User: The target is a DUF4259 domain-containing protein from Micrococcaceae: MLGSATLALIAARASWLIGQNAAAAAISAATDALVDGHDGRALRELAGVSAHINVFQLGVLIDDALKELGVATGDMTKDDAQLVAAYYYASQAIEGTMPVRELASWAHRVVGHEGHPIAQELVELDDAYDAYDGWGGEPDARQVVMSFMDAAGPEIQKWMRPGAASQ

The starting design is a 78-residue minibinder: SLLLRMVEAALEQLNVKIQEVEELLERAERILEEDPEDETIEEVVEDLEYILYELNVVKEAIERVHERLKERDEREAR

The predicted pose of the binder on its target:
Amino acid sequence: MLGSATLALIAARASWLIGQNAAAAAISAATDALVDGHDGRALRELAGVSAHINVFQLGVLIDDALKELGVATGDMTKDDAQLVAAYYYASQAIEGTMPVRELASWAHRVVGHEGHPIAQELVELDDAYDAYDGWGGEPDARQVVMSFMDAAGPEIQKWMRPGAASQ
Amino acid sequence: SLLLRMVEAALEQLNVKIQEVEELLERAERILEEDPEDETIEEVVEDLEYILYELNVVKEAIERVHERLKERDEREAR
């Protein structure tokens, strides 16, 4: 299982690719990786940049910092990025650091109904919230999030797995 | 160089935006298939086709910038 700082940085790269503001998340993830005992020039630089950094320069730094952590994201597609970002935010929702309603709203806005098929459970959760808002009969949001994570987890393992080593 | 890598990052993000516009166009075309007399959707399809054309023009311009920077970096690496 990857450390939380590495997952956070992968999710920042995914958010960056699909046009989301990733600077604060990337800076925080790089800082946490340094606290966790990782080291490298790009990690140190990324942790120290301004949140107003040029967006393309940010992308270069995130890639270099991920490389120092042993992760390659060069083949990540738009669909991959949607799923990775959604998975990370779902993990935040389960931990209680992001409201489930906010996760659903993000998925509807960012992934959309034409986005990654596995993330559609989250997109539809936003529709369900809209339909039931104020009634007290909202759907079992936590179970939907857990179901999504069970489906998405295997599909994103190639980004999350430490390098394979034969012993 | 940093500038070359930033241009590559810009192309990566632009390609995602082109894909998003292609998806909008496909959706609009399916709606038009279901109602071929919908003049509003017909205009939307035409507008999305034009937008996609313009995005590809911008992409080609950035690709030329990328090539110039690659050539510059190769000369400096002699």
């Amino acid at each position: 299982m990857l450390g939380s700082a590495t997952l956070a940085l992968i999710a920042a790269r995914a958010s960056w690719l699909i046009g989301q503001n990733a600077a604060a998340a990337a800076i925080s993830a790089a800082t946490d990786a340094l606290v966790d005992g990782h080291d490298g020039r790009a990690l140190r630089e990324l942790a120290g940049v301004s949140a107003h950094i040029n967006v393309f320069q940010l992308g270069v730094l995130i890639d270099d910092a991920l490389k120092e952590l042993g992760v390659a994201t060069g083949d990540m597609t738009k669909d991959d990025a949607q799923l990775v970002a959604a998975y990370y935010y779902a993990s935040q929702a389960i931990e209680g650091t992001m409201p489930v309603r906010e996760l659903a709203s993000w998925a509807h806005r960012v992934v959309g109904h034409e986005g990654h098929p596995i993330a559609q459970e989250l997109v539809e959760l936003d529709d369900a919230y809209d339909a039931y808002d104020g009634w007290g009969g909202e759907p079992d949001a936590r179970q939907v999030v857990m179901s999504f994570m069970d489906a998405a987890g295997p599909e994103i393992q190639k980004w999350m797995r430490p390098g394979a080593a034969s012993q | 160089s940093l500038l070359l890598r930033m241009v590559e990052a810009a192309l990566e993000q632009l390609n995602v935006k082109i894909q998003e516009v292609e998806e909008l166009l496909e959706r609009a075309e399916r709606i038009l298939e279901e109602d071929p007399e919908d003049e509003t959707i017909e205009e939307v399809v035409e507008d999305l086709e034009y937008i996609l054309y313009e995005l590809n023009v911008v992409k080609e311009a950035i690709e030329r910038v990328h090539e110039r920077l690659k050539e510059r970096d190769e000369r400096e690496a002699r």

How does it sit on the target?

Advisor: It binds through its first helix. Near the start, Arg5 forms a salt bridge with target Asp64 and lies against Val60, while Met6, Ala9 and Ala10 gather around target Phe56. In the middle, Glu12 pairs with target Arg13, Gln13 hydrogen-bonds to the backbone of target Trp16, and Val16 touches target Leu17. Further along, Val16, Gln19, Glu20 and Glu23 surround target Lys78, and Arg27 and Arg30 pair with target Glu114. All structures and outcomes here are model predictions, untested by experiment.

User: What does Ala10→His + Gln19→Gly + Glu23→Gln do to the binder?

Advisor: The modelled interface deteriorates. The binder shifts to a different pose, where none of these first-helix positions holds a steady contact. Ala10's packing on target Phe56 is gone, as are both contacts with target Lys78. Glutamine cannot replace Glu23's salt bridge, and glycine tends to destabilize helices, so several causes are plausible.

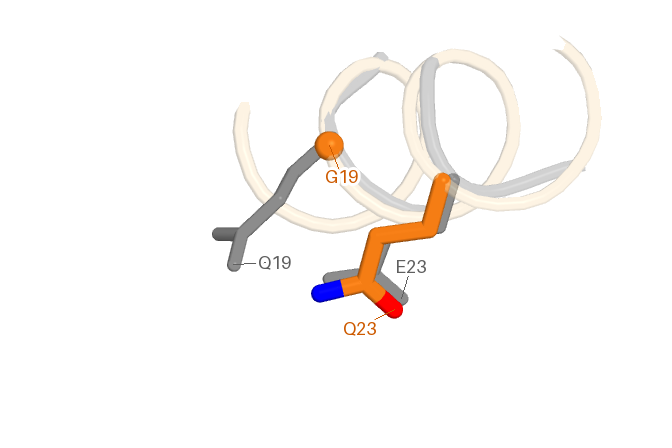
Gln19→Gly and Glu23→Gln, with the old binder laid onto the new pose; close-ups show old side chains gray, new ones orange and target residues blue, though none is near enough here. Throughout, dashed lines are the polar contacts of just the one model drawn; the description keeps to bonds found in a majority of the models.

User: And Val16→Phe + Arg27→Gln + Val44→Ile?

Advisor: Predicted binding is much weaker, and no reliable pose emerges. Phenylalanine may be too bulky for Val16's place between target Leu17 and Lys78, and glutamine lacks the charge that paired Arg27 with target Glu114. Val44, on the binder's second helix, has no stable target contact in the parent.

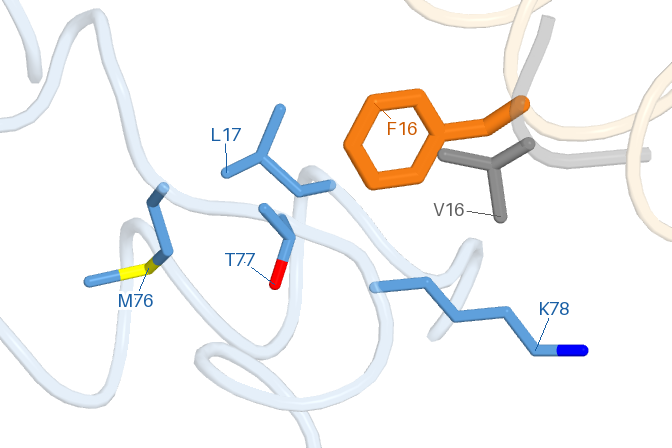
Val16→Phe beside target Leu17, Met76, Thr77 and Lys78.

User: How about Ala10→Ile + Glu20→Asp + Glu23→Arg?

Advisor: These are predicted to be very harmful, leaving the binder's placement uncertain. Arg23 would put a positive charge beside target Lys78, where the parent has a salt bridge. Asp20 shortens another neighbor of that lysine, and Ile10 may crowd target Phe56.

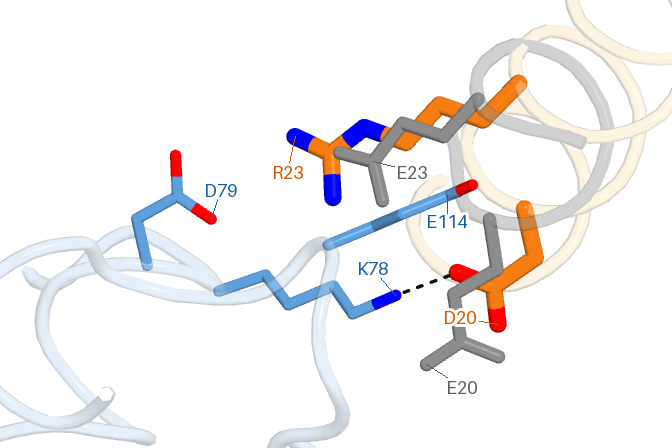
Glu23→Arg and Glu20→Asp near target Lys78, Asp79 and Glu114.

User: What about Arg5→His + Glu20→Ala + Glu23→Asp?

Advisor: Predicted affinity is far lower, with no dependable pose to inspect. Histidine is shorter than arginine and mostly neutral, so it probably forfeits the salt bridge to target Asp64. Ala20 offers target Lys78 less surface, while Asp23 retains the negative charge.

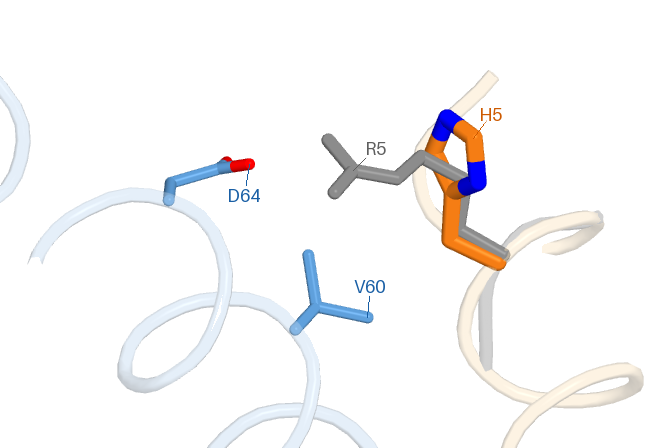
Arg5→His, laid onto the parent's pose, with target Val60 and Asp64.

User: What happens with Glu20→Tyr + Leu24→Ala + Arg27→Lys?

Advisor: The modelled interface improves, and this mutant becomes the parent. Tyr20 still rests against target Lys78 and adds a hydrogen bond to target Gln82, while binder Gln13 gains contact with target Phe56. Position 24 has no steady contact before or after, and Lys27 gives up the salt bridge to target Glu114. Tyrosine, with a ring for packing and a hydroxyl for hydrogen bonding, is the likeliest contributor, though it is not tested alone.

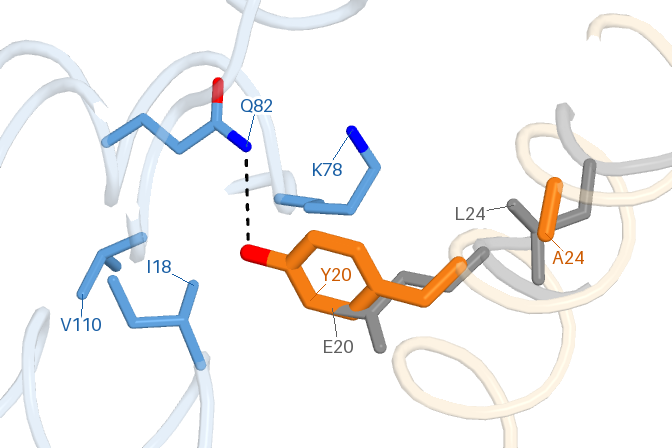
Glu20→Tyr and Leu24→Ala with target Ile18, Lys78, Gln82 and Val110.

User: From there, what does Ala9→Leu + Gln13→Met + Glu23→Asp do?

Advisor: This mutant is predicted to bind much more weakly. Leu9 keeps target Trp16 but trades Phe56 for Gly59 and Val60. Met13 still touches both aromatic residues, but lacks the amide that hydrogen-bonded to target Trp16's backbone. Asp23 preserves the salt bridge to target Lys78, and contact with target Glu114 passes from it to binder Lys27. Losing the hydrogen bond and alanine's close fit may explain the drop.

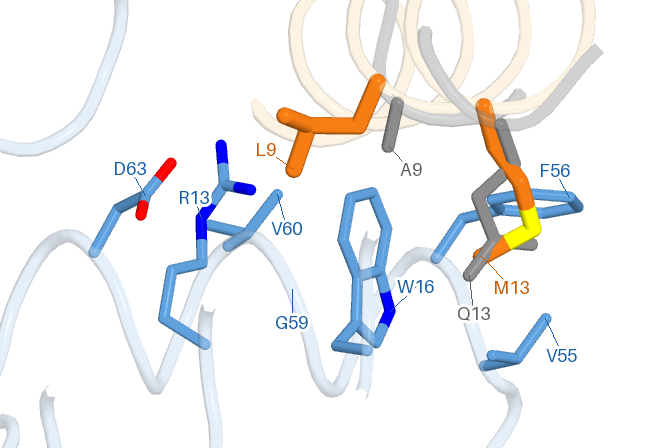
Ala9→Leu and Gln13→Met around target Trp16, Phe56, Gly59 and Val60.

User: And Arg5→Gln + Ala9→Lys + Lys27→Leu?

Advisor: The modelled interface deteriorates sharply, and no convincing pose remains. Gln5 has no charge to pair with target Asp64, and Lys9 puts a long, charged side chain where alanine fits against target Trp16 and Phe56. Lys27 has no steady contact to lose.

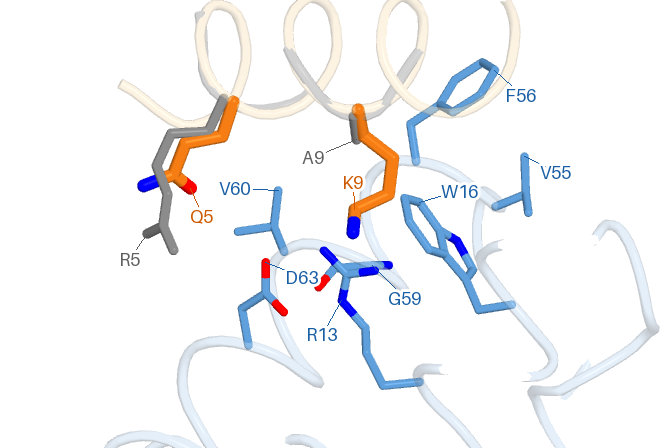
Arg5→Gln and Ala9→Lys, laid onto the parent's pose, near target Trp16, Phe56, Val60 and Asp63.

User: What about Glu12→Arg + Gln19→Glu + Glu23→Asp?

Advisor: Predicted binding is stronger, so all three are carried forward into a new parent. The contacts do not readily explain it: Arg12 loses Glu12's salt bridge to target Arg13 and its packing on Trp16 and Leu17, and now sits near a like charge. Glu19 still touches target Lys78, perhaps with added electrostatic attraction. Asp23 keeps its bridge to that lysine and is no longer close to target Asp79, which may ease repulsion.

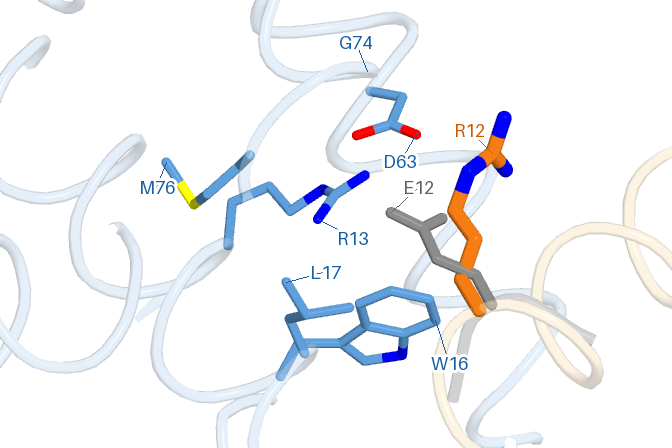
Glu12→Arg near target Arg13, Trp16, Leu17 and Asp63.

User: How does Val16→Tyr + Tyr20→Ser + Arg68→Lys fare?

Advisor: It is predicted to be strongly harmful. In the parent, Tyr20 lies against target Ile18 and Lys78 and hydrogen-bonds to Gln82 and the Val110 backbone. Serine, presumably too short, keeps none of this. Tyr16 retains target Ile18 and Lys78 but loses Leu17, and binder Asp23 loses touch with target Glu114. Position 68, on the second helix, makes no steady contact either way.

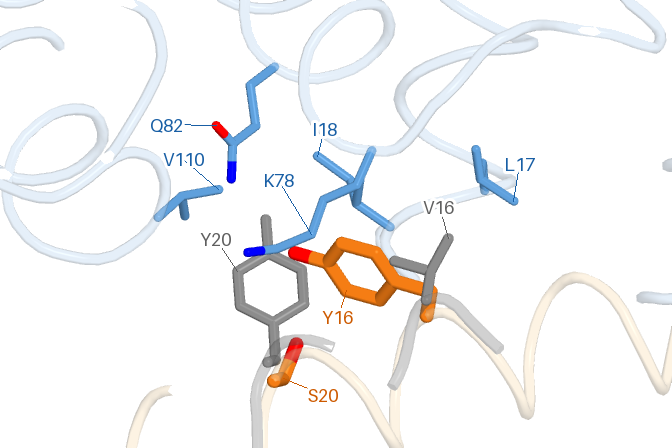
Val16→Tyr and Tyr20→Ser with target Leu17, Ile18, Lys78, Gln82 and Val110.

User: And Arg12→Glu + Val16→Phe + Glu19→Gln?

Advisor: Predicted affinity falls steeply. Glu12 recovers its salt bridge to target Arg13 and its packing, Gln19 still touches target Lys78, and Phe16 adds target Thr77 to valine's contacts. Binder Arg5 gains a bridge to target Asp63 but nears target Lys67. However, binder Tyr20 loses its hydrogen bond to target Val110, and Asp23 its contact with target Glu114. Since Glu12 and Gln19 both occur in earlier parents, I suspect the bulky ring at 16 displaces the helix.

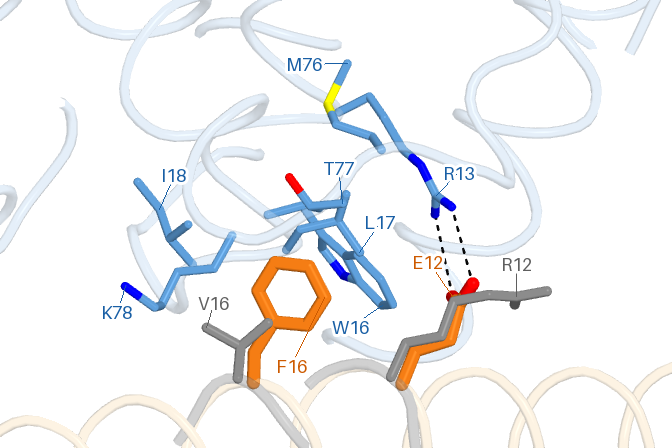
Val16→Phe and Arg12→Glu with target Arg13, Trp16, Leu17, Thr77 and Lys78.

User: What does Met6→Gly + Gln13→His + Arg30→Tyr do?

Advisor: The mutant is predicted to bind far more weakly and has no well-defined pose. Glycine removes the side chain covering target Phe56 and Gln57, histidine may miss Gln13's hydrogen bond to target Trp16, and tyrosine cannot form Arg30's salt bridge to target Glu114. Any of them could be responsible.

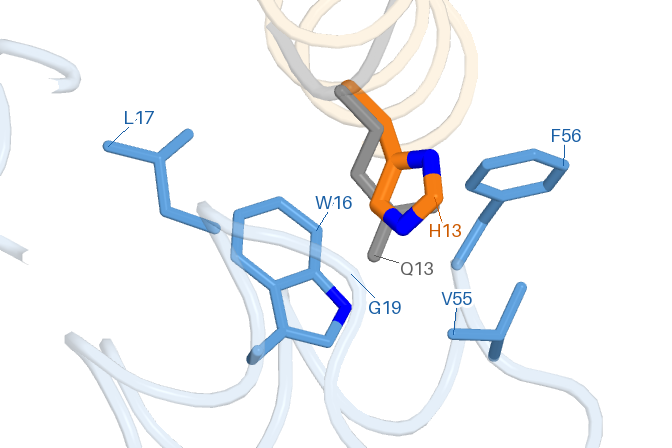
Gln13→His near target Trp16, Leu17, Val55 and Phe56.

User: How about Ala9→Trp + Tyr20→Ile + Lys27→Met?

Advisor: Predicted binding is much weaker, and the pose is unresolved. Tryptophan probably overfills Ala9's space beside target Trp16 and Phe56, while Ile20 has no hydroxyl for target Gln82 or Val110. Lys27 only grazes target Glu114, so its replacement probably matters less.

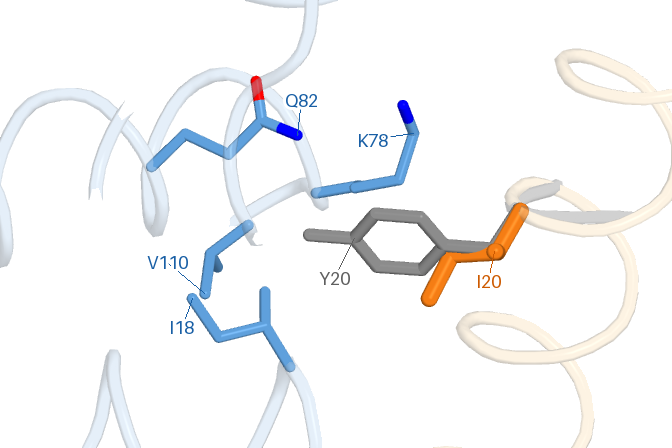
Tyr20→Ile, laid onto the parent's pose, with target Ile18, Lys78, Gln82 and Val110.

User: And Ala10→Asp + Arg12→Gln + Lys27→Leu?

Advisor: The modelled interface deteriorates badly. The binder moves to another pose, with no lasting contact at these positions. Arg12 and Lys27 make little direct contact in the parent, so a likely cause is Asp10, which places a charge where alanine meets the nonpolar ring of target Phe56.

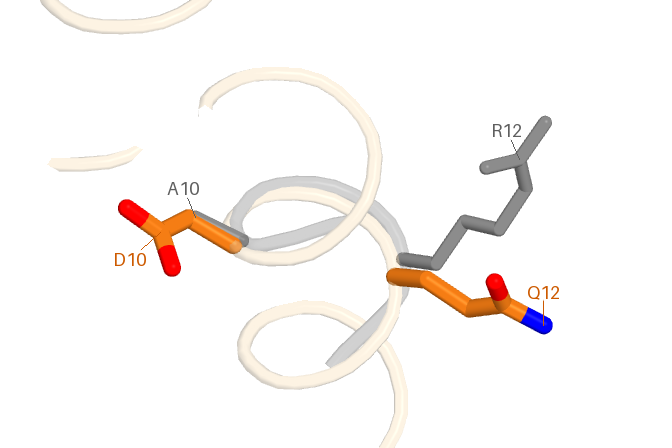
Arg12→Gln and Ala10→Asp, with the old binder laid onto the new pose and no target residue near enough to draw.

User: What about Arg5→Trp + Met6→Ile + Tyr20→Trp?

Advisor: Together they are predicted to be very harmful, and no trustworthy pose is found. Trp5 cannot form the salt bridge to target Asp64, and branched Ile6 may fit target Phe56 less well than flexible methionine. Trp20 is aromatic, but larger than tyrosine and without its hydroxyl.

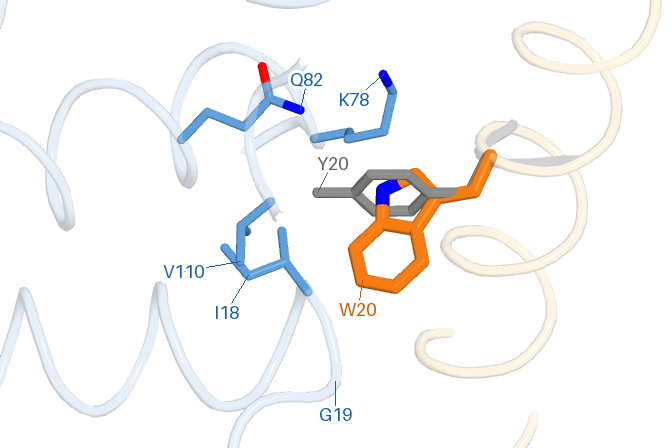
Tyr20→Trp, laid onto the parent's pose, near target Ile18, Lys78, Gln82 and Val110.

User: What happens with Leu2→Phe + Ala10→Met + Asp23→Glu?

Advisor: Predicted affinity is lower. Phe2, at the start of the first helix, packs against target Gln57 and Val60, which leucine only brushes, and Met10 keeps contact with target Phe56. Glu23 retains the bridge to target Lys78 but loses contact with Glu114. These modest differences do not clearly explain the decline.

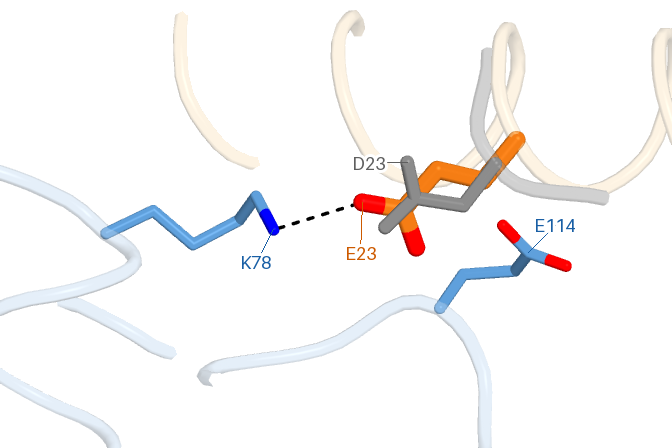
Asp23→Glu with target Lys78 and Glu114.

User: Which design is best overall?

Advisor: The one carrying Glu12→Arg + Gln19→Glu + Glu20→Tyr + Glu23→Asp + Leu24→Ala + Arg27→Lys. Its modelled interface is confident, and its predicted binding is much stronger than the starting design's.

Its sequence is: SLLLRMVEAALRQLNVKIEYVEDALEKAERILEEDPEDETIEEVVEDLEYILYELNVVKEAIERVHERLKERDEREAR

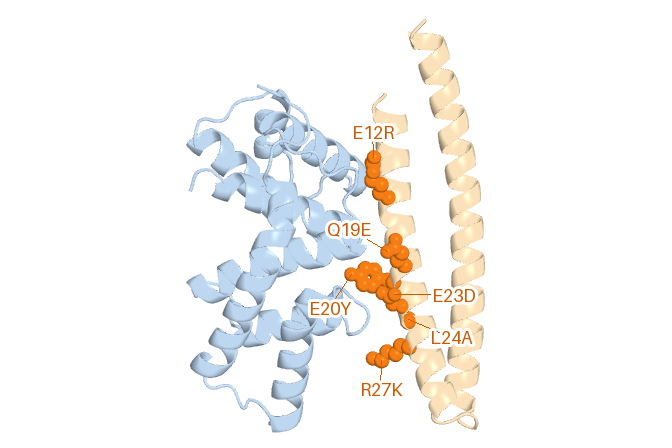
The final complex, with the target pale blue, the binder pale orange and side chains that differ from the start as orange spheres.

User: So what does this target want from a binder?

Advisor: The predictions favor one helix running from the target's Trp16 and Phe56 patch to its Lys78, although every mutant combines changes, so individual preferences are inferences. At the patch, they favor small alanines at binder positions 9 and 10, flexible Met6, and Gln13 for its backbone hydrogen bond. Around target Lys78, they favor compact Val16, acidic residues at 19 and 23, and Tyr20, which both packs and hydrogen-bonds to target Gln82 and Val110. Arg5 and Arg30 supply salt bridges at either end, to target Asp64 and Glu114. The starting salt bridges at binder positions 12 and 27 appear dispensable.

They argue against bulk or charge at binder positions 9 and 10, aromatic rings at 16, a positive charge at 23, and giving up Arg5, Gln13 or Tyr20.